A glutamate on a loop, with a second glutamate almost next door, gave this site a distinctly acidic edge. Beside it lay a patch of aromatic and aliphatic side chains, mostly on strands. The target was a bacterial protein of the nuclear transport factor 2 family, and its partner was a helical minibinder of 84 residues. Every structure and binding effect here was predicted, and none was measured.

The target sequence: MQDAIAELEERLRQAMLASDVAALDELIADDLVFTLPTGALANKQMDLDAHRSGSEKLTAVKFLERQVQIYDKVAIVTVKTELAGTYEGENLTGTYRYTRVWAQPQGRWQIVAGHVSRVL

The starting binder: SGKMLNRREAIDDMFRYGAELSERIKKEYGLDLTNKEDRKIFRKYFRKDFRKWVEENKHRFPKEVLEKIPEAVISVYIVGLGVL

Here is the predicted structure of the unmutated complex.
Amino acid sequence: MQDAIAELEERLRQAMLASDVAALDELIADDLVFTLPTGALANKQMDLDAHRSGSEKLTAVKFLERQVQIYDKVAIVTVKTELAGTYEGENLTGTYRYTRVWAQPQGRWQIVAGHVSRVL
Amino acid sequence: SGKMLNRREAIDDMFRYGAELSERIKKEYGLDLTNKEDRKIFRKYFRKDFRKWVEENKHRFPKEVLEKIPEAVISVYIVGLGVL
């Protein structure tokens, strides 16, 4: 179970780095709720559109200190993440920490919720 | 206070000011940050004012904080509007 989540997290990392919209579409639940560093909320369409349009362009994604906790059919991942790249032309390079919630709303593991903060 | 803040206190004060500045800019210019053009206006004024405030207050902050933290806080408010 933890190995399955670790493999999905690696697929996510590669999809983020490649702006692989098809892979992101498979990994992210349709009703995703994601909390941004400012407290604003984002959804699946915003993430896919940012990658598809090139508004979000990542040149490095490195996972550190990943922890996986499994509660029946739900997995909670926390991971320190070094990102490099741009968002709408602004430099986003820095260290972040994600919390992601994986669940199985359609019988397969998908990200249903998350939160990201900047590590200072 | 008139004493130099420690790292945690300095970061907290920078985020306190950043939050106040964000609300002030949105109200003053009537910005809706779901709008791309309004995000551009917000970024311009936020960056300018925040850097000015840091310069005016730098005596209160440790040198190691001043080297990297102000730009990281700016990045939160400028980039954090849409990064997943």

At the outset, the binder's second helix faced those glutamates, Glu88 and Glu90. Its third helix ran past the target's Pro37 and Thr38, and its first lay by Leu120. Each trial was made on, and compared with, the best design so far, which I'll call the reference.

For this binder, L84R was predicted to help binding. At the binder's tail, leucine had rested against the target's Phe34, with a backbone hydrogen bond to Tyr98. Arginine gave up that bond but kept Phe34, reached Leu36, hydrogen-bonded to the backbone of Met46 and formed a salt bridge with Asp47. A long stem with a charged tip plausibly suited this greasy patch bordered by acid. The binder's Val83 also settled against Pro37, Tyr96 and Val116. This became the reference.

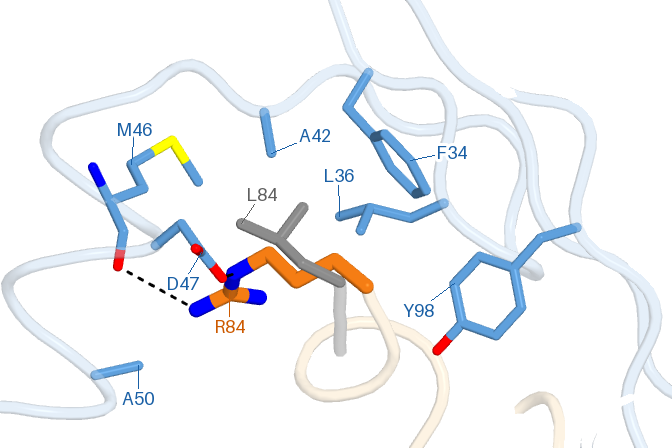
L84R near Phe34, Leu36, Met46 and Asp47, with the old side chain gray, the new one orange and the target's residues blue. In every panel, a dashed line is a polar contact in that particular model; the text follows the consensus of the predictions, so the two can differ.

So here was the deal with the V79T variant: it was predicted to bind better. Threonine, shaped much like valine, kept the same third-helix contacts with the target's Glu90 and Leu92, and its hydroxyl may have been more comfortable beside the acid. Nearby, the binder's Tyr77 met Thr38 and its Leu81 met Tyr87. The mutation was carried forward.

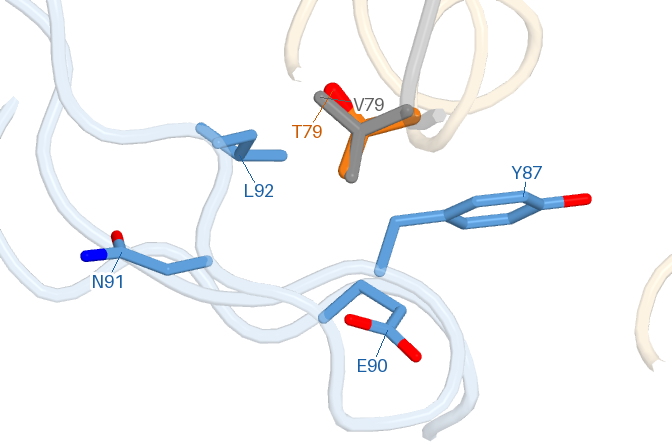
V79T with the target's Glu90, Asn91 and Leu92.

V76Q weakened predicted binding. Valine, on the third helix, had sat against the target's Pro37 and Arg118; glutamine kept Pro37 but traded Arg118 for Thr38. The binder's Leu81 and Val83 lost contacts too, suggesting that the longer side chain unsettled the end of the chain.

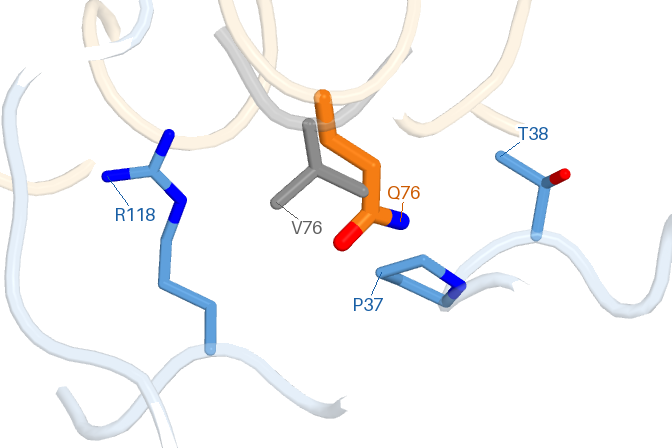
V76Q with the target's Pro37, Thr38 and Arg118.

For this binder, L81M was essentially neutral in the prediction. Methionine lay against the target's Leu36 and Tyr87 just as leucine had, one medium-sized hydrophobe apparently standing in for another. The reference kept leucine.

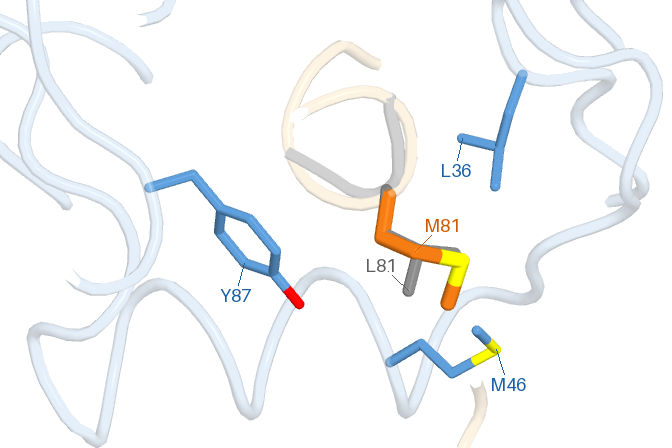
L81M with the target's Leu36, Met46 and Tyr87.

Then came the R39Q variant, which was predicted to bind far worse. On the second helix, arginine had formed a salt bridge with the target's Glu88; neutral glutamine hydrogen-bonded to Tyr87 instead. The binder's Arg43 shifted its salt bridge from Glu88 to Glu90, and although Lys36 took up Glu88, that was evidently a poor substitute.

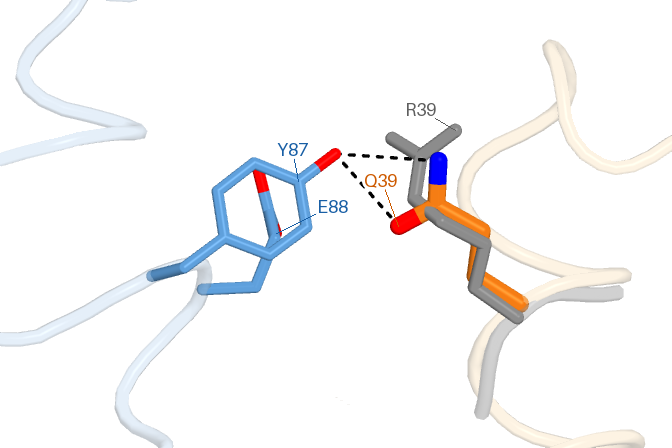
R39Q with the target's Tyr87 and Glu88.

R7A was computed to weaken binding. In the reference, this first-helix arginine only grazed the target's Leu120, and alanine made no lasting contact. So faint an interaction hardly explained the loss.

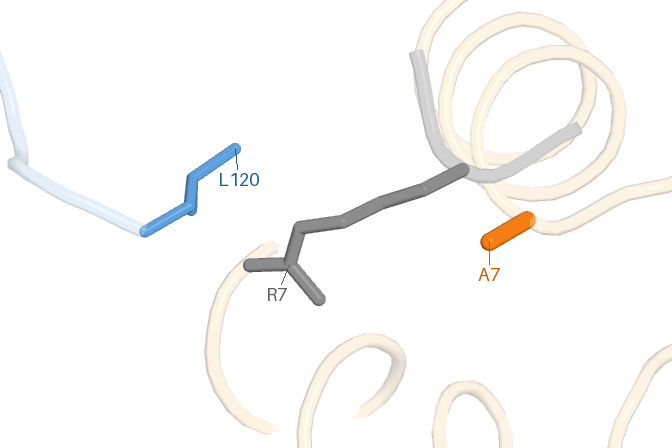
R7A with the target's Leu120.

For this binder, I69N was predicted to hinder binding. Isoleucine, on the third helix, had nestled against the target's Leu120, whereas asparagine scarcely reached it. A polar amide was presumably a poorer neighbour for a leucine.

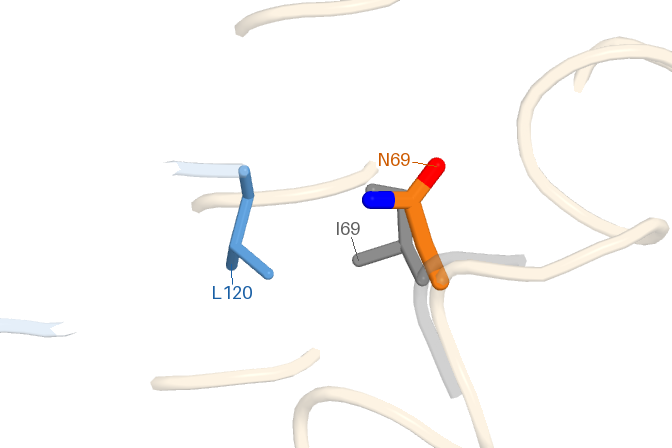
I69N with the target's Leu120.

Here was the story with F15M+L81Y: this variant was expected to bind better. Methionine on the first helix preserved phenylalanine's contact with the target's Leu120. Tyrosine at 81 kept Leu36 and Tyr87 and added Met46, as a broad ring could. That extra surface was a tempting explanation, but neither mutation was tried alone. Both entered the reference.

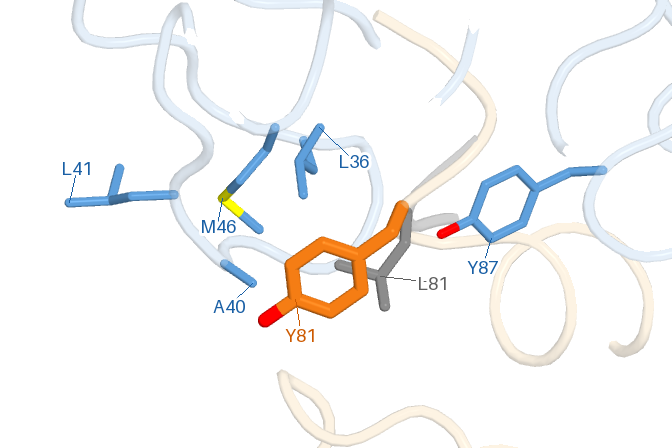
L81Y with the target's Leu36, Met46 and Tyr87.

Y77F+R84I weakened binding in the model. Phenylalanine at 77 barely brushed the target's Thr38, where tyrosine had made solid contact. Isoleucine at 84 stayed against Phe34, Leu36 and Asp47, adding Ala42 and a backbone bond to Tyr98. It could not, however, reproduce the salt bridges to Asp47 and Glu56 or the hydrogen bond to His51 that arginine made in the reference. Either mutation could have been responsible.

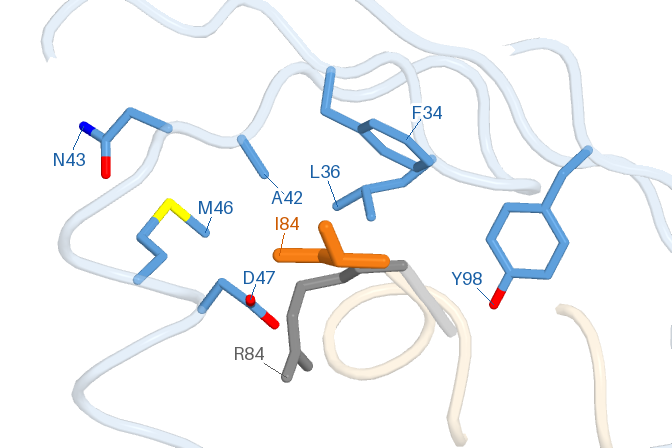
R84I with the target's Phe34, Leu36, Ala42, Asp47 and Tyr98.

For this binder, G80R+V83T was predicted to hinder binding severely. Gly80, on the third helix, had skimmed the target's Leu36, Pro37 and Thr38; arginine instead paired with Glu56. In the tail, Val83 had been tucked among Pro37, Leu92, Tyr96 and Val116, but threonine ended up on Met46. The binder's Arg84 also left Phe34 and Leu36. The tail seemed to have been dislodged, though the blame could not be divided.

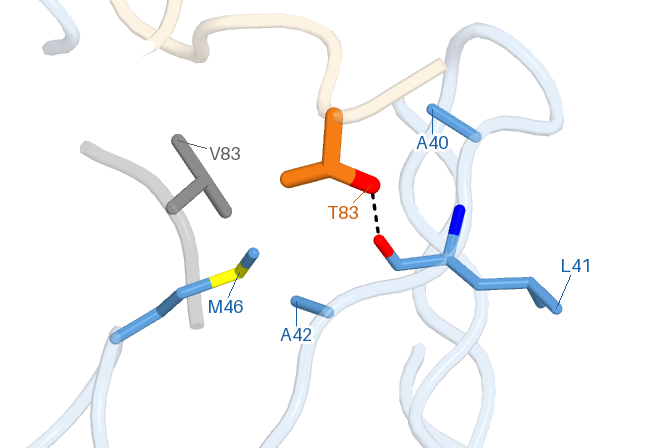
V83T near the target's Ala40, Leu41, Ala42 and Met46, with the old binder laid onto the new pose.

As for the G82T variant, it was predicted to bind worse. Glycine, late in the third helix, had only lightly touched the target's Glu56, Tyr87 and Leu92. Threonine pressed against Glu56 and Tyr87 and hydrogen-bonded to the glutamate. But the binder's Tyr81 lost Leu36 and Met46, and Tyr77 lost Thr38, so making room for a side chain probably cost more than it earned.

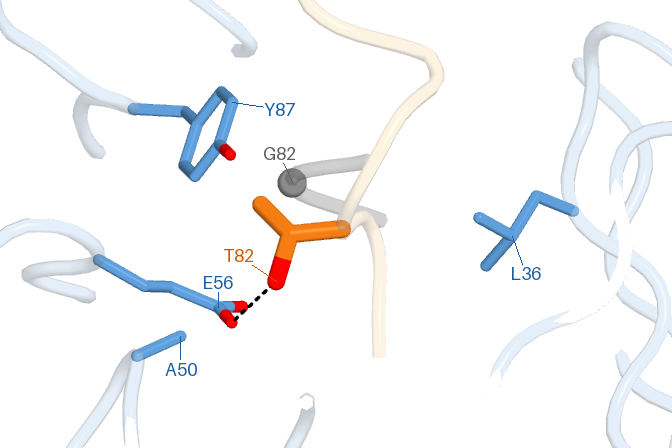
G82T with the target's Leu36, Glu56 and Tyr87.

V76F sharply weakened predicted binding. Phenylalanine touched the target's Pro37 and Arg118 just as valine had, so the contacts offered no clear reason. Taken with the glutamine result, it suggested a space suited to something compact.

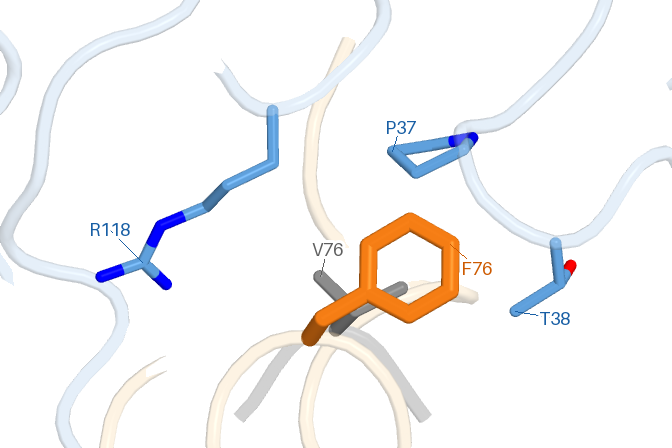
V76F with the target's Pro37, Thr38 and Arg118.

For this binder, Y77I was a major setback in predicted binding. Isoleucine hardly reached the target's Thr38, on which tyrosine had leaned. The binder's Tyr81 also lost Met46, and Arg84 lost its salt bridge with Glu56. Since phenylalanine had also fallen short of Thr38, the full length of tyrosine may have mattered.

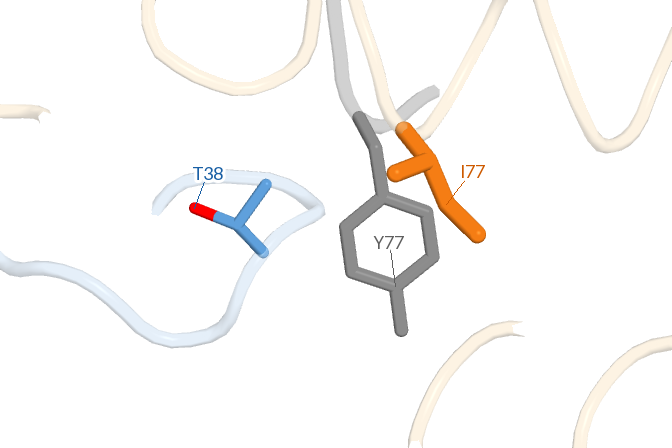
Y77I with the target's Thr38.

Here was the deal with R39N+Y81L: it was computed to bind far worse. Asparagine at 39 had no stable partner on the target, and the binder's Arg43 again left Glu88 for Glu90. Leucine at 81 kept Tyr87 but surrendered Leu36 and Met46. Both sites lost contacts, although the earlier R39Q result suggested that removing the arginine might have been enough.

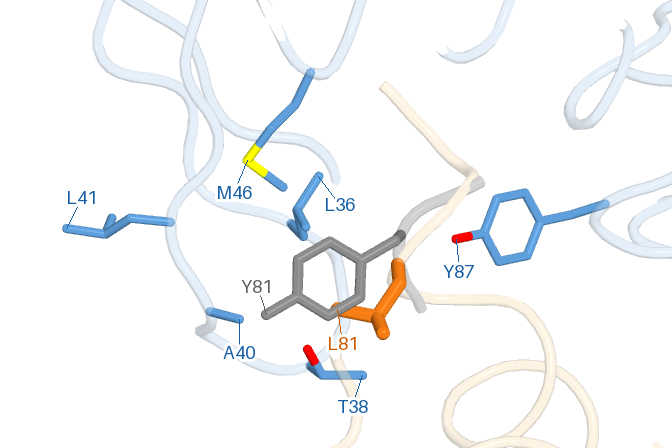
Y81L with the target's Leu36, Met46 and Tyr87.

G82I greatly weakened binding in the prediction. Isoleucine turned glycine's glancing touch on the target's Leu92 into real contact, but the binder's Val83 moved away from Pro37, Leu92 and Tyr96, toward Phe34 and Asp47. As with threonine, a branched side chain here appeared to displace its neighbours.

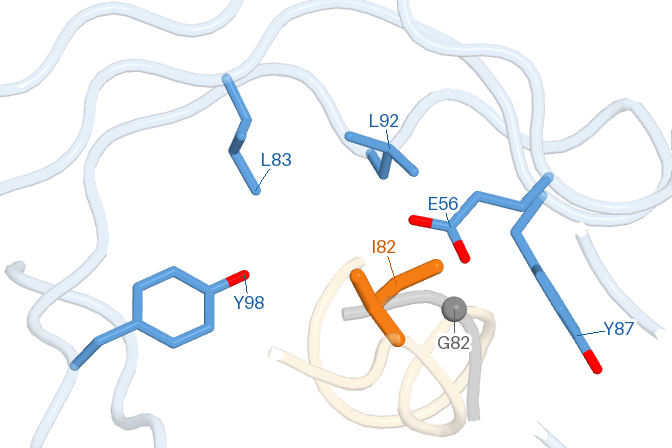
G82I with the target's Glu56, Tyr87 and Leu92.

For this binder, Y81N was expected to hinder binding. Asparagine kept the target's Leu36 and found a hydrogen bond to Thr38, but let go of Met46 and Tyr87. The binder's Tyr77 also slipped off Thr38. A small polar group apparently could not replace the ring's hydrophobic surface.

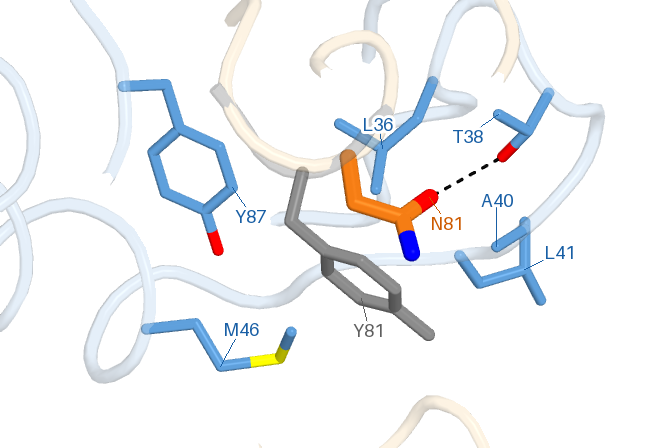
Y81N with the target's Leu36, Thr38, Met46 and Tyr87.

With the R39P variant, the prediction was much poorer binding. Proline made only passing contact with the target's Glu88, so arginine's salt bridge vanished, and the binder's Lys36 lost touch with that glutamate too. Proline may also have strained the helix, but missing charge was the feature it shared with glutamine and asparagine.

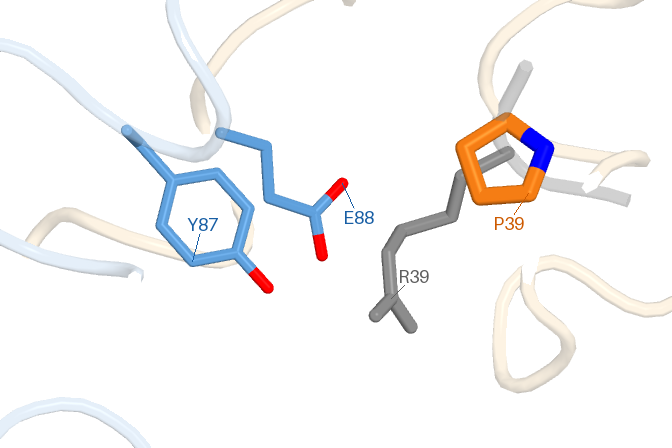
R39P with the target's Tyr87 and Glu88.

R39W+R43F weakened modelled binding by a wide margin. Both second-helix arginines had formed salt bridges with the target's Glu88. Tryptophan lay instead against Tyr87 and Glu90, and phenylalanine against Glu90, while the binder's Thr79 lost Glu90 and Leu92. Lys36 again paired with Glu88, but aromatic bulk seemed a poor exchange for charge. The separate cost of R43F remained unknown.

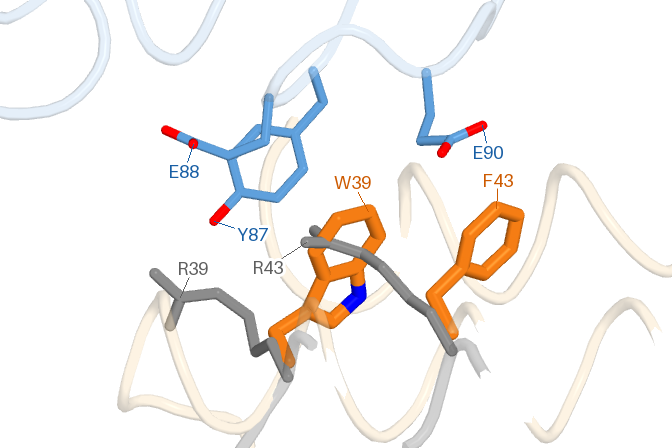
R39W+R43F with the target's Tyr87, Glu88 and Glu90.

For this binder, G80D left predicted binding about the same. Where glycine had barely met the target, aspartate rested against Leu36 and Thr38 and hydrogen-bonded to both the backbone and side chain of Thr38. The binder's Val76 lost Pro37, however, and shielding a charge from water may have offset the gain. The reference kept glycine.

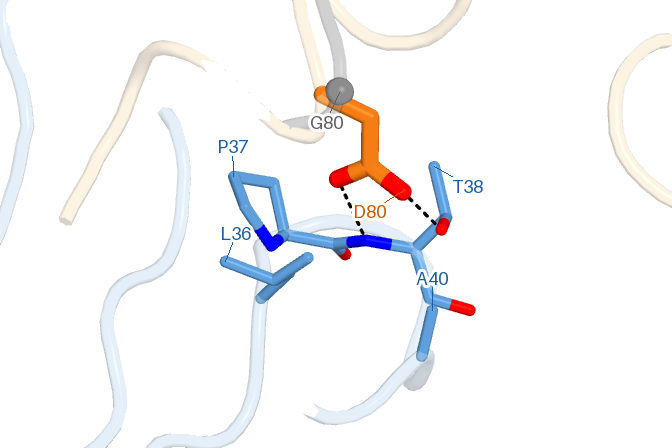
G80D with the target's Leu36, Pro37, Thr38 and Ala40.

The best design overall was therefore the one from the eighth trial, carrying F15M+V79T+L81Y+L84R. It was predicted to bind far better than the starting binder, with a confidently modelled interface.

The final binder: SGKMLNRREAIDDMMRYGAELSERIKKEYGLDLTNKEDRKIFRKYFRKDFRKWVEENKHRFPKEVLEKIPEAVISVYITGYGVR

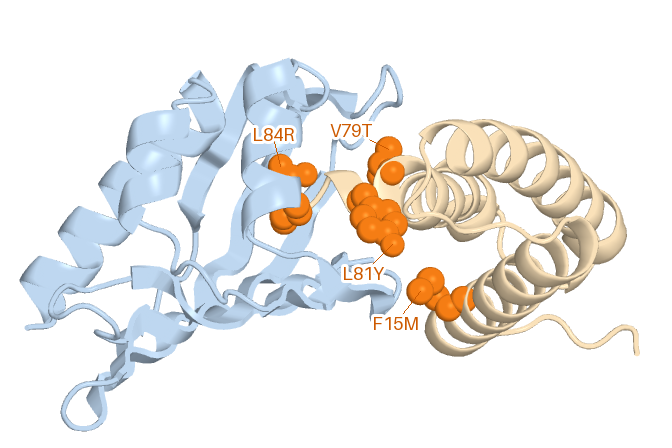
The whole final complex, with the target pale blue, the binder pale orange and the side chains that differ from the start as orange spheres.

So what did this target want? At its acidic edge, the predictions favored arginines at binder positions 39, 43 and 47, facing Glu88 and Glu90. The evidence was strongest at 39, where every variant lacking arginine fared far worse. They also favored arginine at 84, with its stem on Phe34 and Leu36 and its charge by Asp47 and Glu56.

Between those charged regions, the predictions favored a close fit: compact valine at 76 against Pro37 and Arg118, tyrosine at 77 on Thr38, and threonine at 79 beside Glu90 and Leu92. Position 81 suited a sizeable hydrophobic or aromatic side chain, with tyrosine spanning Leu36, Met46 and Tyr87, while the best design kept Val83 among Pro37, Leu92, Tyr96 and Val116. Around the target's Leu120, it had nonpolar residues at 11, 15 and 69, and Arg7 was worth keeping, for reasons that stayed unclear.

The predictions argued against larger residues at 76, branched side chains in place of Gly82, and small polar residues at 69 or 81. Position 80 tolerated aspartate but gained nothing from it. A new hydrogen bond or salt bridge, in these models, was no bargain when it came with the loss of the packing around it.